# Mutating a nanobody against an Agromyces DUF1918 protein

The target was a DUF1918 domain-containing protein from Agromyces, possibly a single domain of it.

Target sequence: MEVIELRQTRELAAGDTLVNVHGRRFEVTKLVRVGRGIRVHYLTPEGDPGFFTAAPDAMSRVAAPIVVGSHAA

Starting nanobody, numbered sequentially along the chain: QVQLVESGGGLVQPGGSLRLSCAASGSISSFYSVGWYRQAPGEQRESVASMLSSGTTSYADSVKGRFTISRDNAKNTVALQMNSLKPEDTAVYYCHALRETFLTSTEYWGQGTQVTVSS

This is the structural model for those sequences.
């Protein structure tokens, strides 16, 4: 079980799981500086590549492991 | 730029069968969901059958056991086999696909094909 946290774009890394507004999961594959922004490359759940560009301090929803088991019960 | 094109609609007697086909201009493997909707005049459009990218299928209760959705990977098509047709199956049938990216979700619809079940 995972929880959703907010993370700045600059703090994303390959292997992170982005979660869109509908709860679907997208695996980050790489990040590339593009001017003052960061292009975040990812795979869709279907395995297709995609990307978006955001400011380094823009927030994204990321799935992270549950740290405290009492909330999972 | 994805286009969906339906074929196979028509007039059929009650108890008869029709096979609808939907050809996609892009790879159907890129869609989260493909399927069929229908709409009769004055009614809301309703889902008839769907197939997720995982292969999981779903059917409306009114068509279970009579309709079968399938995918043809070689032809890049989605089909709906409709057996034991009833007058209440009369509707325009639409091919539907959903592509979802991280920031957006895009629906694609075919033009619709008329199915009429009448003696």
């Amino acid at each position: 079980m995972e929880v959703i946290e907010l993370r700045q774009t600059r703090e994303l890394a390959a292997g992170d799981t982005l979660v869109n507004v509908h709860g679907r999961r997208f695996e980050v594959t790489k990040l590339v500086r593009v001017g003052r922004g960061i292009r975040v490359h990812y795979l869709t759940p279907e395995g297709d590549p995609g990307f978006f560009t955001a400011a380094p301090d823009a927030m994204s929803r990321v799935a992270a492991p549950i740290v405290v088991g009492s909330h999972a019960a | 730029q994805v286009q969906l094109v339906e074929s196979g609609g028509g007039l059929v007697q009650p108890g008869g069968s029709l096979r609808l086909s939907c050809a996609a201009s892009g790879s159907i493997s890129s869609f989260y969901s493909v399927g069929w909707y229908r709409q009769a005049p004055g009614e809301q459009r309703e889902s008839v059958a769907s197939m997720l990218s995982s292969g999981t299928t779903s059917y409306a209760d009114s068509v279970k056991g009579r309709f079968t959705i399938s995918r043809d990977n070689a032809k890049n098509t989605v089909a709906l086999q409709m057996n034991s047709l009833k007058p209440e199956d009369t509707a325009v049938y639409y091919c539907h696909a959903l592509r979802e990216t991280f920031l957006t979700s895009t629906e694609y619809w075919g033009q619709g094909t008329q199915v009429t079940v009448s003696s």

All structures and binding outcomes here were predicted from modeled complexes, not measured.

## Trial 1: E100P

E100P replaced a glutamate in the nanobody's CDR3. The starting design had no reliable placement on the target, so Glu100 had no assignable contacts. Versus that parent sequence, the mutant was predicted to bind worse. Proline removed a charge and constrained the backbone, but with both poses uncertain, neither effect could be blamed.

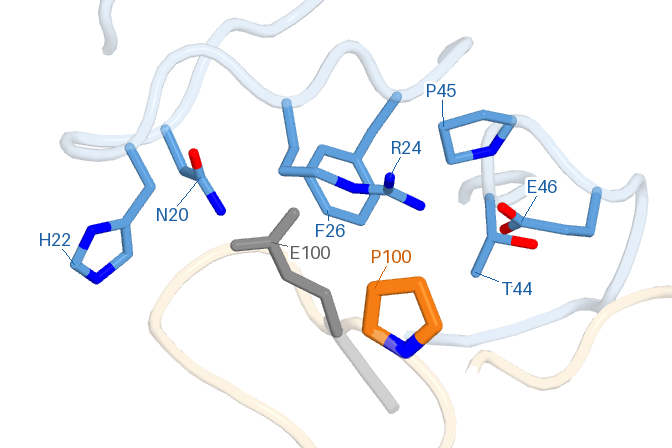
E100P near target Asn20, His22, Arg24 and Glu46, with the old side chain gray, the new one orange and target residues blue. Here and below, any dashes link polar atoms that lie close in one sampled model; the discussion ignores those that don't recur across predictions.

## Trial 2: F102I

F102I exchanged a CDR3 aromatic ring, whose partners were unknown, for a branched aliphatic side chain. The variant was dropped, with weaker predicted binding. Its placement remained unresolved, leaving no contacts to explain the loss.

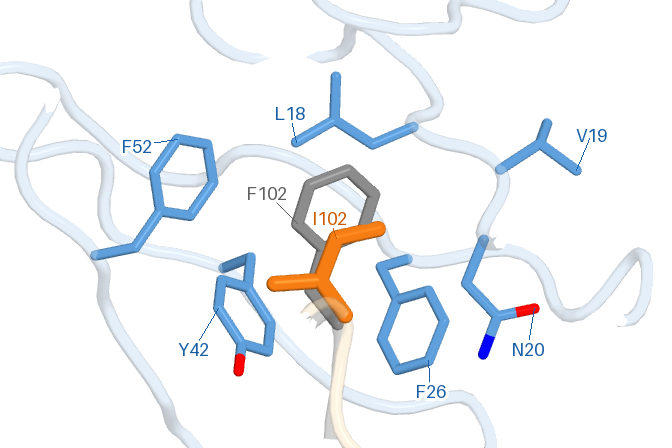
F102I with target Leu18, Phe26, Tyr42 and Phe52.

## Trial 3: F102H

F102H put a smaller, more polar ring at the same unplaced position. With this mutation, the modeled complex seemed more loosely bound. Again there was no trustworthy pose, though the two substitutions suggested that neither hydrophobicity nor a ring alone could replace phenylalanine.

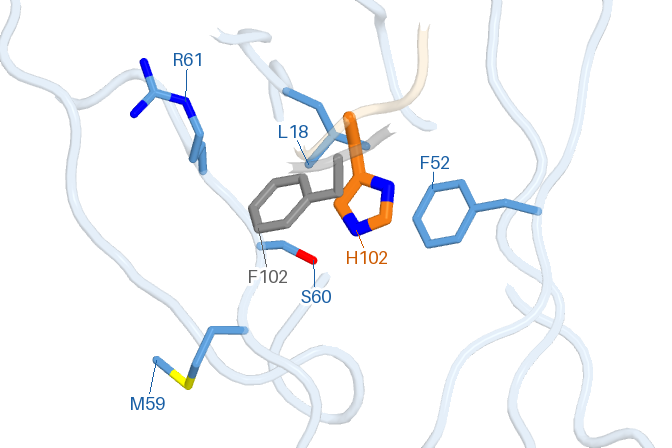
F102H, with the old binder superposed on the new pose, near target Leu18, Phe52 and Arg61.

## Trial 4: T101V

T101V swapped the hydroxyl of CDR3 Thr101, which had no established contacts, for a methyl group. Against the parent sequence, it was predicted to bind worse. Valine kept the branched shape, and the docking stayed too uncertain to interpret.

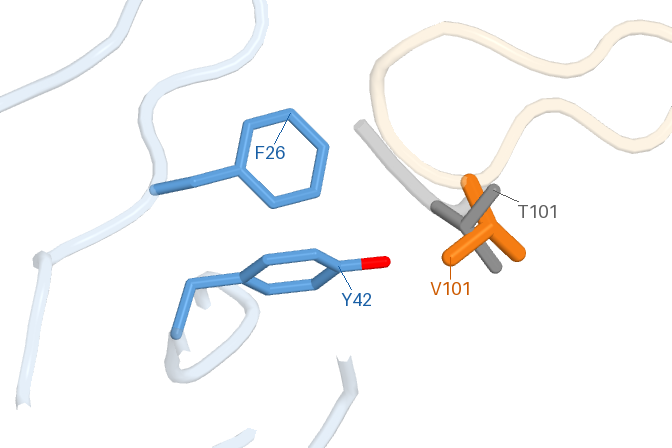
T101V beside target Phe26 and Tyr42.

## Trial 5: S105G

S105G removed a small polar side chain later in CDR3, also without known partners. The variant was expected to bind worse and was discarded. Glycine may have loosened the loop, but no dependable pose emerged to support that idea.

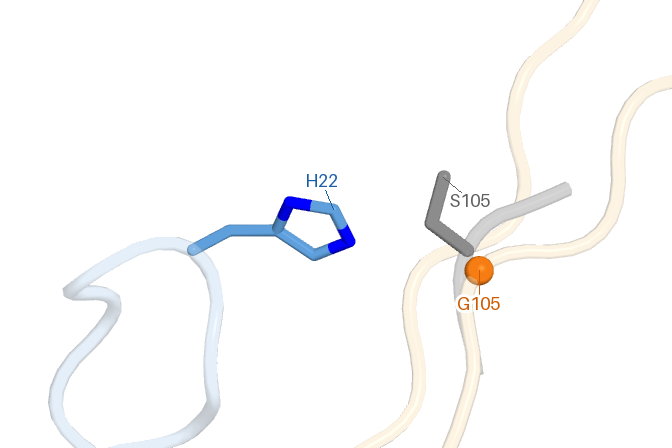
S105G near target His22.

## Trial 6: T101G

T101G removed the side chain of Thr101, whose surroundings were still undefined. With it, the modeled complex seemed more tightly bound, and this became the parent sequence.

The nanobody now had a credible pose, with Gly101 lightly contacting the target's Asn20, Phe26 and Tyr42. Such slight contacts suggested that glycine helped through its small size or backbone freedom, letting CDR3 settle against the target's strands.

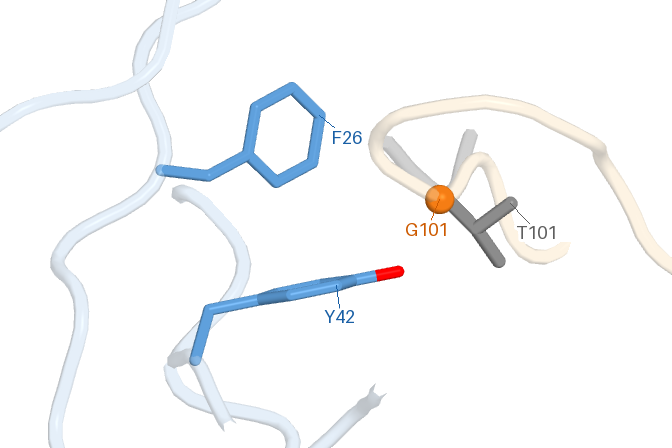
T101G beside target Phe26 and Tyr42.

## Trial 7: F102I

F102I was tried again, now alongside Gly101. Here the nanobody's Phe102 nestled against target Leu18, Val19, Asn20, Phe26, Tyr42, Phe52 and Ser60, and its backbone hydrogen-bonded to Tyr42. Relative to the parent sequence, the mutant was predicted to bind far worse.

The defined pose disappeared. Phe102 was probably an anchor, its broad, flat ring filling a largely hydrophobic, aromatic site that the shorter isoleucine could not.

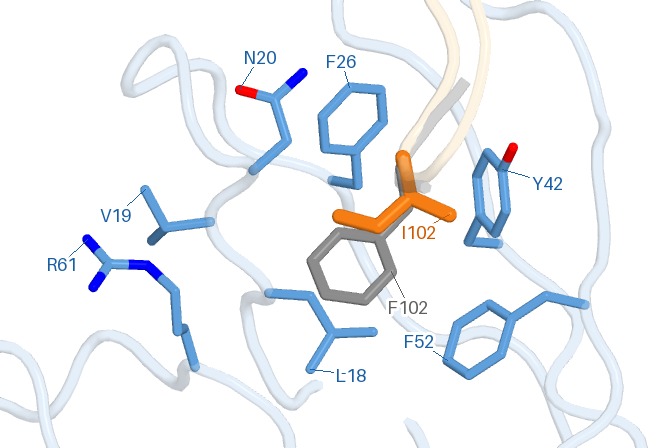
F102I among target Leu18, Val19, Asn20, Phe26, Tyr42 and Phe52.

## Trial 8: F31M

F31M changed a CDR1 phenylalanine that only grazed target Glu46. The variant was a keeper, with much stronger predicted binding, and joined T101G in the parent sequence.

Met31 also just brushed Glu46, so the contacts did not explain the gain. A flexible, unbranched nonpolar side chain may have suited the nanobody's own loop packing better.

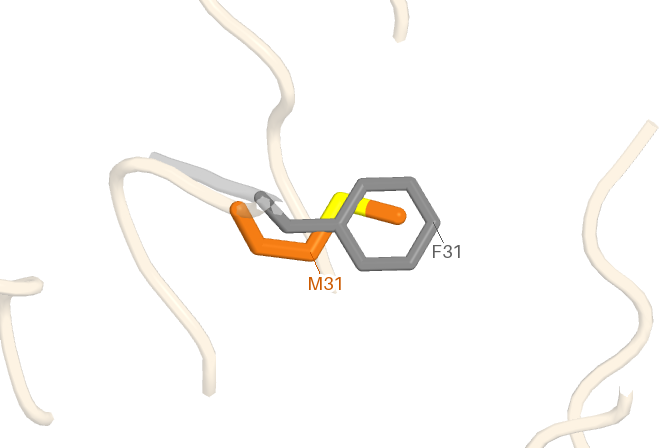
F31M, with no target residue close enough to be drawn.

## Trial 9: R99W

R99W replaced a CDR3 arginine that formed a salt bridge with target Asp48 and a hydrogen bond to the backbone of target Pro49. With tryptophan, the computed complex seemed more tightly bound, and the mutation was carried forward.

Trp99 lay against target Thr44 and hydrogen-bonded to Asp48, while the nanobody's Ser30 gained its own hydrogen bond to Asp48. The indole offered both a packing surface and an NH donor, which apparently, with Ser30's help, outweighed the lost ion pair.

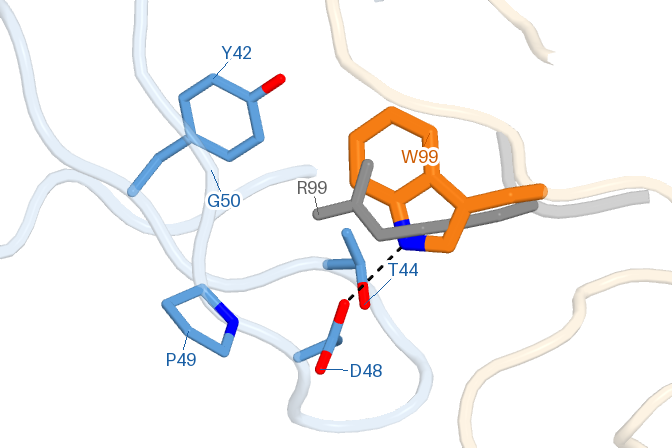
R99W with target Tyr42, Thr44, Asp48 and Pro49.

## Trial 10: S53R

S53R altered a CDR2 serine that rested against target Glu46 and hydrogen-bonded to it. Versus the parent sequence, it was predicted to bind far worse.

Arg53 still touched Glu46 but made neither a hydrogen bond nor a salt bridge, and the nanobody's Phe102 lost contact with target Ser60. Despite its complementary charge, arginine was probably too long to engage a carboxylate so close by.

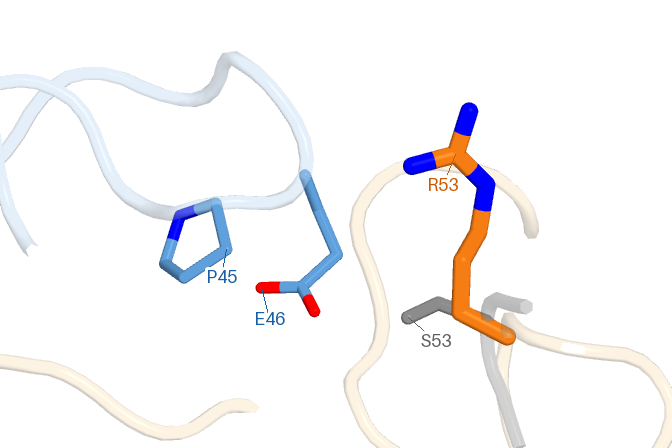
S53R beside target Pro45 and Glu46.

## Trial 11: G101T

G101T restored the original threonine where Gly101, in the current parent sequence, made a backbone hydrogen bond to target Asn20. The variant was dropped, as its predicted binding fell sharply.

Thr101 lost that bond and only skimmed target Asn20, Phe26 and Tyr42. The nanobody's Glu100 gained hydrogen bonds to target Asn20 and His22, but Trp99 let go of Thr44 and Asp48, and Ser30 no longer packed against Asp48. Accommodating a side chain seemed to shift the loop away from its better contacts.

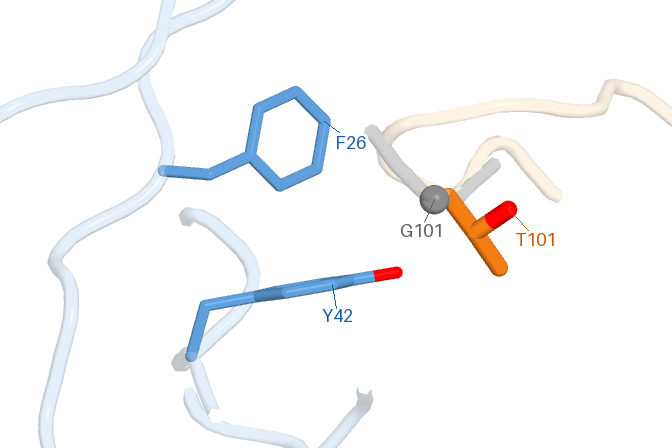
G101T beside target Phe26 and Tyr42.

## Trial 12: M31N

M31N put a short amide in place of the CDR1 methionine, which made only glancing contact with target Glu46. With this mutation, the modeled complex seemed much more loosely bound.

The nanobody could no longer be placed reliably, which so small a contact did not explain. Since methionine outperformed both phenylalanine and asparagine, its mix of flexibility and nonpolar character may have supported the loops' shape.

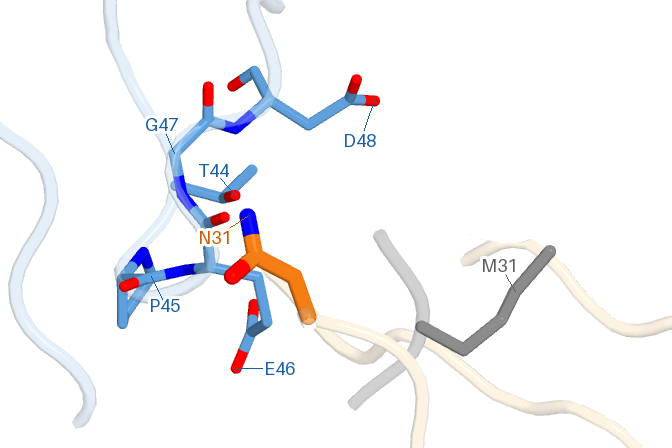
M31N, superposed on the earlier design's pose, near target Thr44, Glu46 and Asp48.

## Trial 13: G101E

G101E added a long acidic side chain to the glycine whose backbone bonded to target Asn20. Compared with the parent sequence, it was expected to bind far worse.

Glu101 kept that bond and added one to target Tyr42, while the nanobody's Glu100 gained a hydrogen bond to His22 and packing against Arg24. However, Trp99 and Ser30 lost their respective hydrogen bond and packing with target Asp48, and Phe102 lost Ser60. Keeping the Asn20 bond was thus not enough, probably because the added bulk displaced neighboring residues.

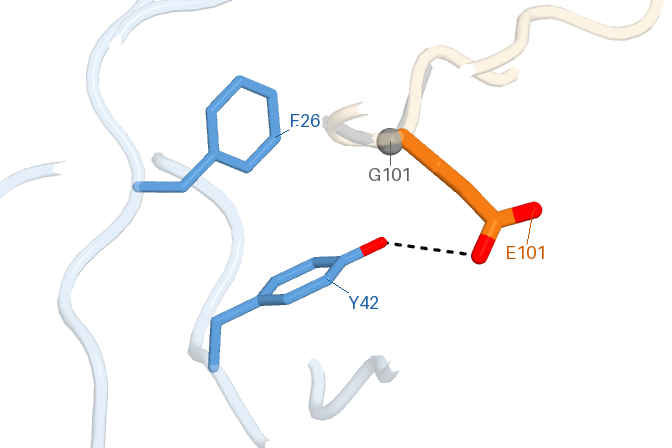
G101E beside target Phe26 and Tyr42.

## Trial 14: G101F

G101F introduced an aromatic ring at the same Asn20-bonded glycine, near the target's Phe26 and Tyr42. The variant was rejected, with far weaker predicted binding. No convincing pose remained, suggesting that there was too little room for a ring to stack against those aromatics.

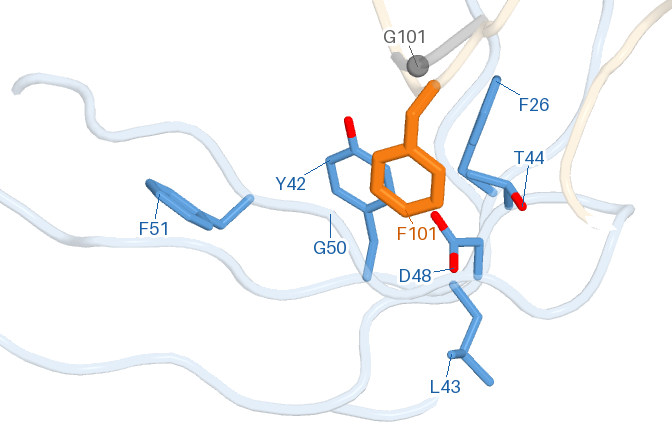
G101F, superposed on the earlier design's pose, near target Phe26, Tyr42 and Thr44.

## Trial 15: S53D

S53D replaced the CDR2 hydroxyl that hydrogen-bonded to target Glu46 with a carboxylate. With it, the computed complex seemed far more loosely bound. Asp53 stayed against Glu46 without the hydrogen bond, and bringing two negative charges together probably added repulsion to that loss.

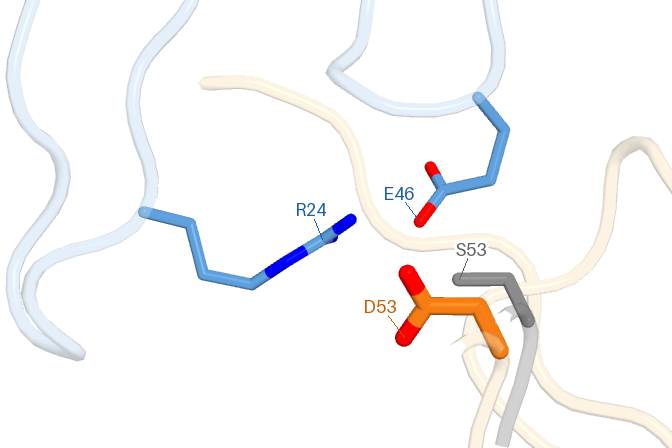
S53D with target Arg24 and Glu46.

## Trial 16: S53Y

S53Y exchanged the same Glu46-bonded serine for a large aromatic residue that also carried a hydroxyl. Against the parent sequence, it was predicted to bind much worse.

Tyr53 leaned on target Glu46, but its hydroxyl formed no bond to it. Basic, acidic and aromatic replacements had all lost this hydrogen bond, pointing to a need for a donor with serine's short reach.

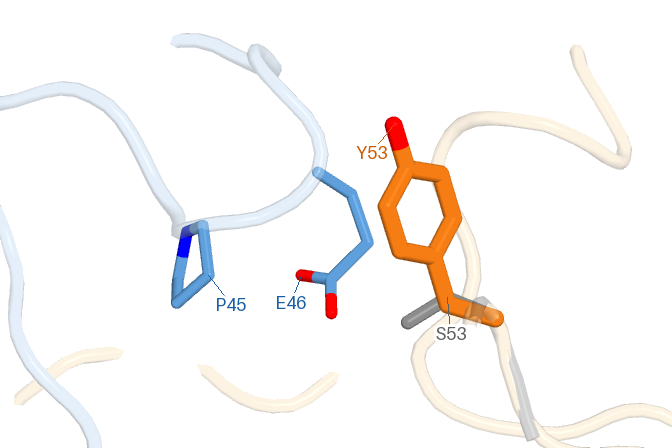
S53Y beside target Pro45 and Glu46.

## Trial 17: G101N

G101N placed a small polar side chain on the CDR3 glycine that bonded to target Asn20. The variant was set aside after a large fall in predicted binding.

Much as with threonine, the backbone bond vanished and Asn101 made only faint contact with target Asn20, Phe26 and Tyr42. The nanobody's Glu100 engaged Asn20 and His22, while Trp99 lost Thr44 and Asp48, and Ser30 lost its packing against Asp48. Asparagine often tolerates glycine-like backbone angles, so this result hinted that space mattered as well as conformation.

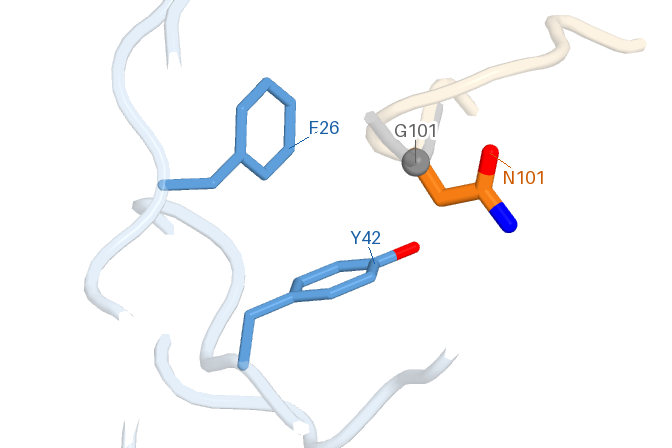
G101N beside target Phe26 and Tyr42.

## Trial 18: G101P

G101P exchanged that flexible, Asn20-bonded glycine for the most constrained residue. With proline, the modeled complex seemed far more loosely bound, and its pose became indeterminate. Proline added bulk, restricted the backbone and removed the amide hydrogen, any of which could have disturbed the close fit.

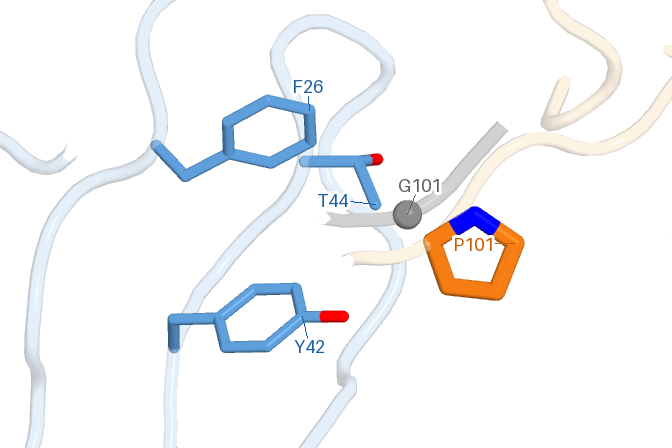
G101P, superposed on the earlier design's pose, near target Phe26, Tyr42 and Thr44.

## The final design and what the target favors

The best design overall carried T101G, F31M and R99W. It had a confidently modeled interface and was predicted to bind far better than the starting nanobody.

Final sequence: QVQLVESGGGLVQPGGSLRLSCAASGSISSMYSVGWYRQAPGEQRESVASMLSSGTTSYADSVKGRFTISRDNAKNTVALQMNSLKPEDTAVYYCHALWEGFLTSTEYWGQGTQVTVSS

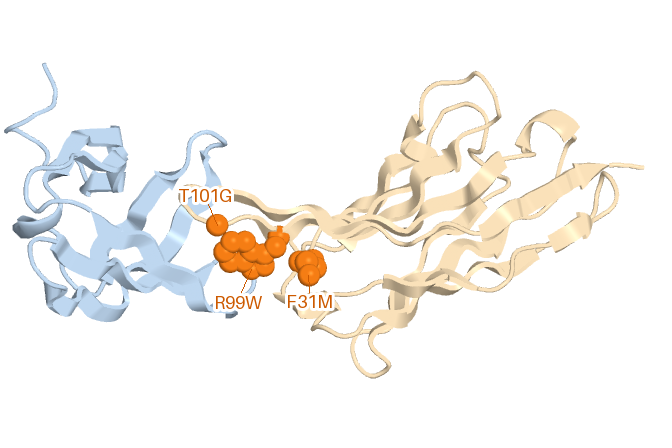
The whole final complex, with the target pale blue, the nanobody pale orange and side chains differing from the start as orange spheres.

The predictions favored an interface centered on CDR3. The nanobody's Phe102 supplied a large hydrophobic ring for the site around target Leu18, Val19, Phe26, Tyr42 and Phe52, with Leu103 also resting against Phe52. Position 101 needed glycine, apparently so its backbone could approach target Asn20 without displacing its neighbors. At position 99, tryptophan's packing against Thr44 and hydrogen bond to Asp48 were preferred to arginine's salt bridge.

Around that core, short hydroxyl side chains served the target's acidic residues, with Ser53 bonding to Glu46 and Ser30 to Asp48. Target Arg24 formed a salt bridge with the nanobody's Glu100 and packed against Tyr32, though these contacts were not tested in a well-defined pose. Position 31 favored methionine despite having almost no contact with the target.

The models argued against every other residue tried at 101, isoleucine or histidine at 102, bulk or negative charge at 53, and phenylalanine or asparagine at 31. New hydrogen bonds near the target's Asn20 and His22 did not improve predicted binding when they came at the expense of the hold on Asp48.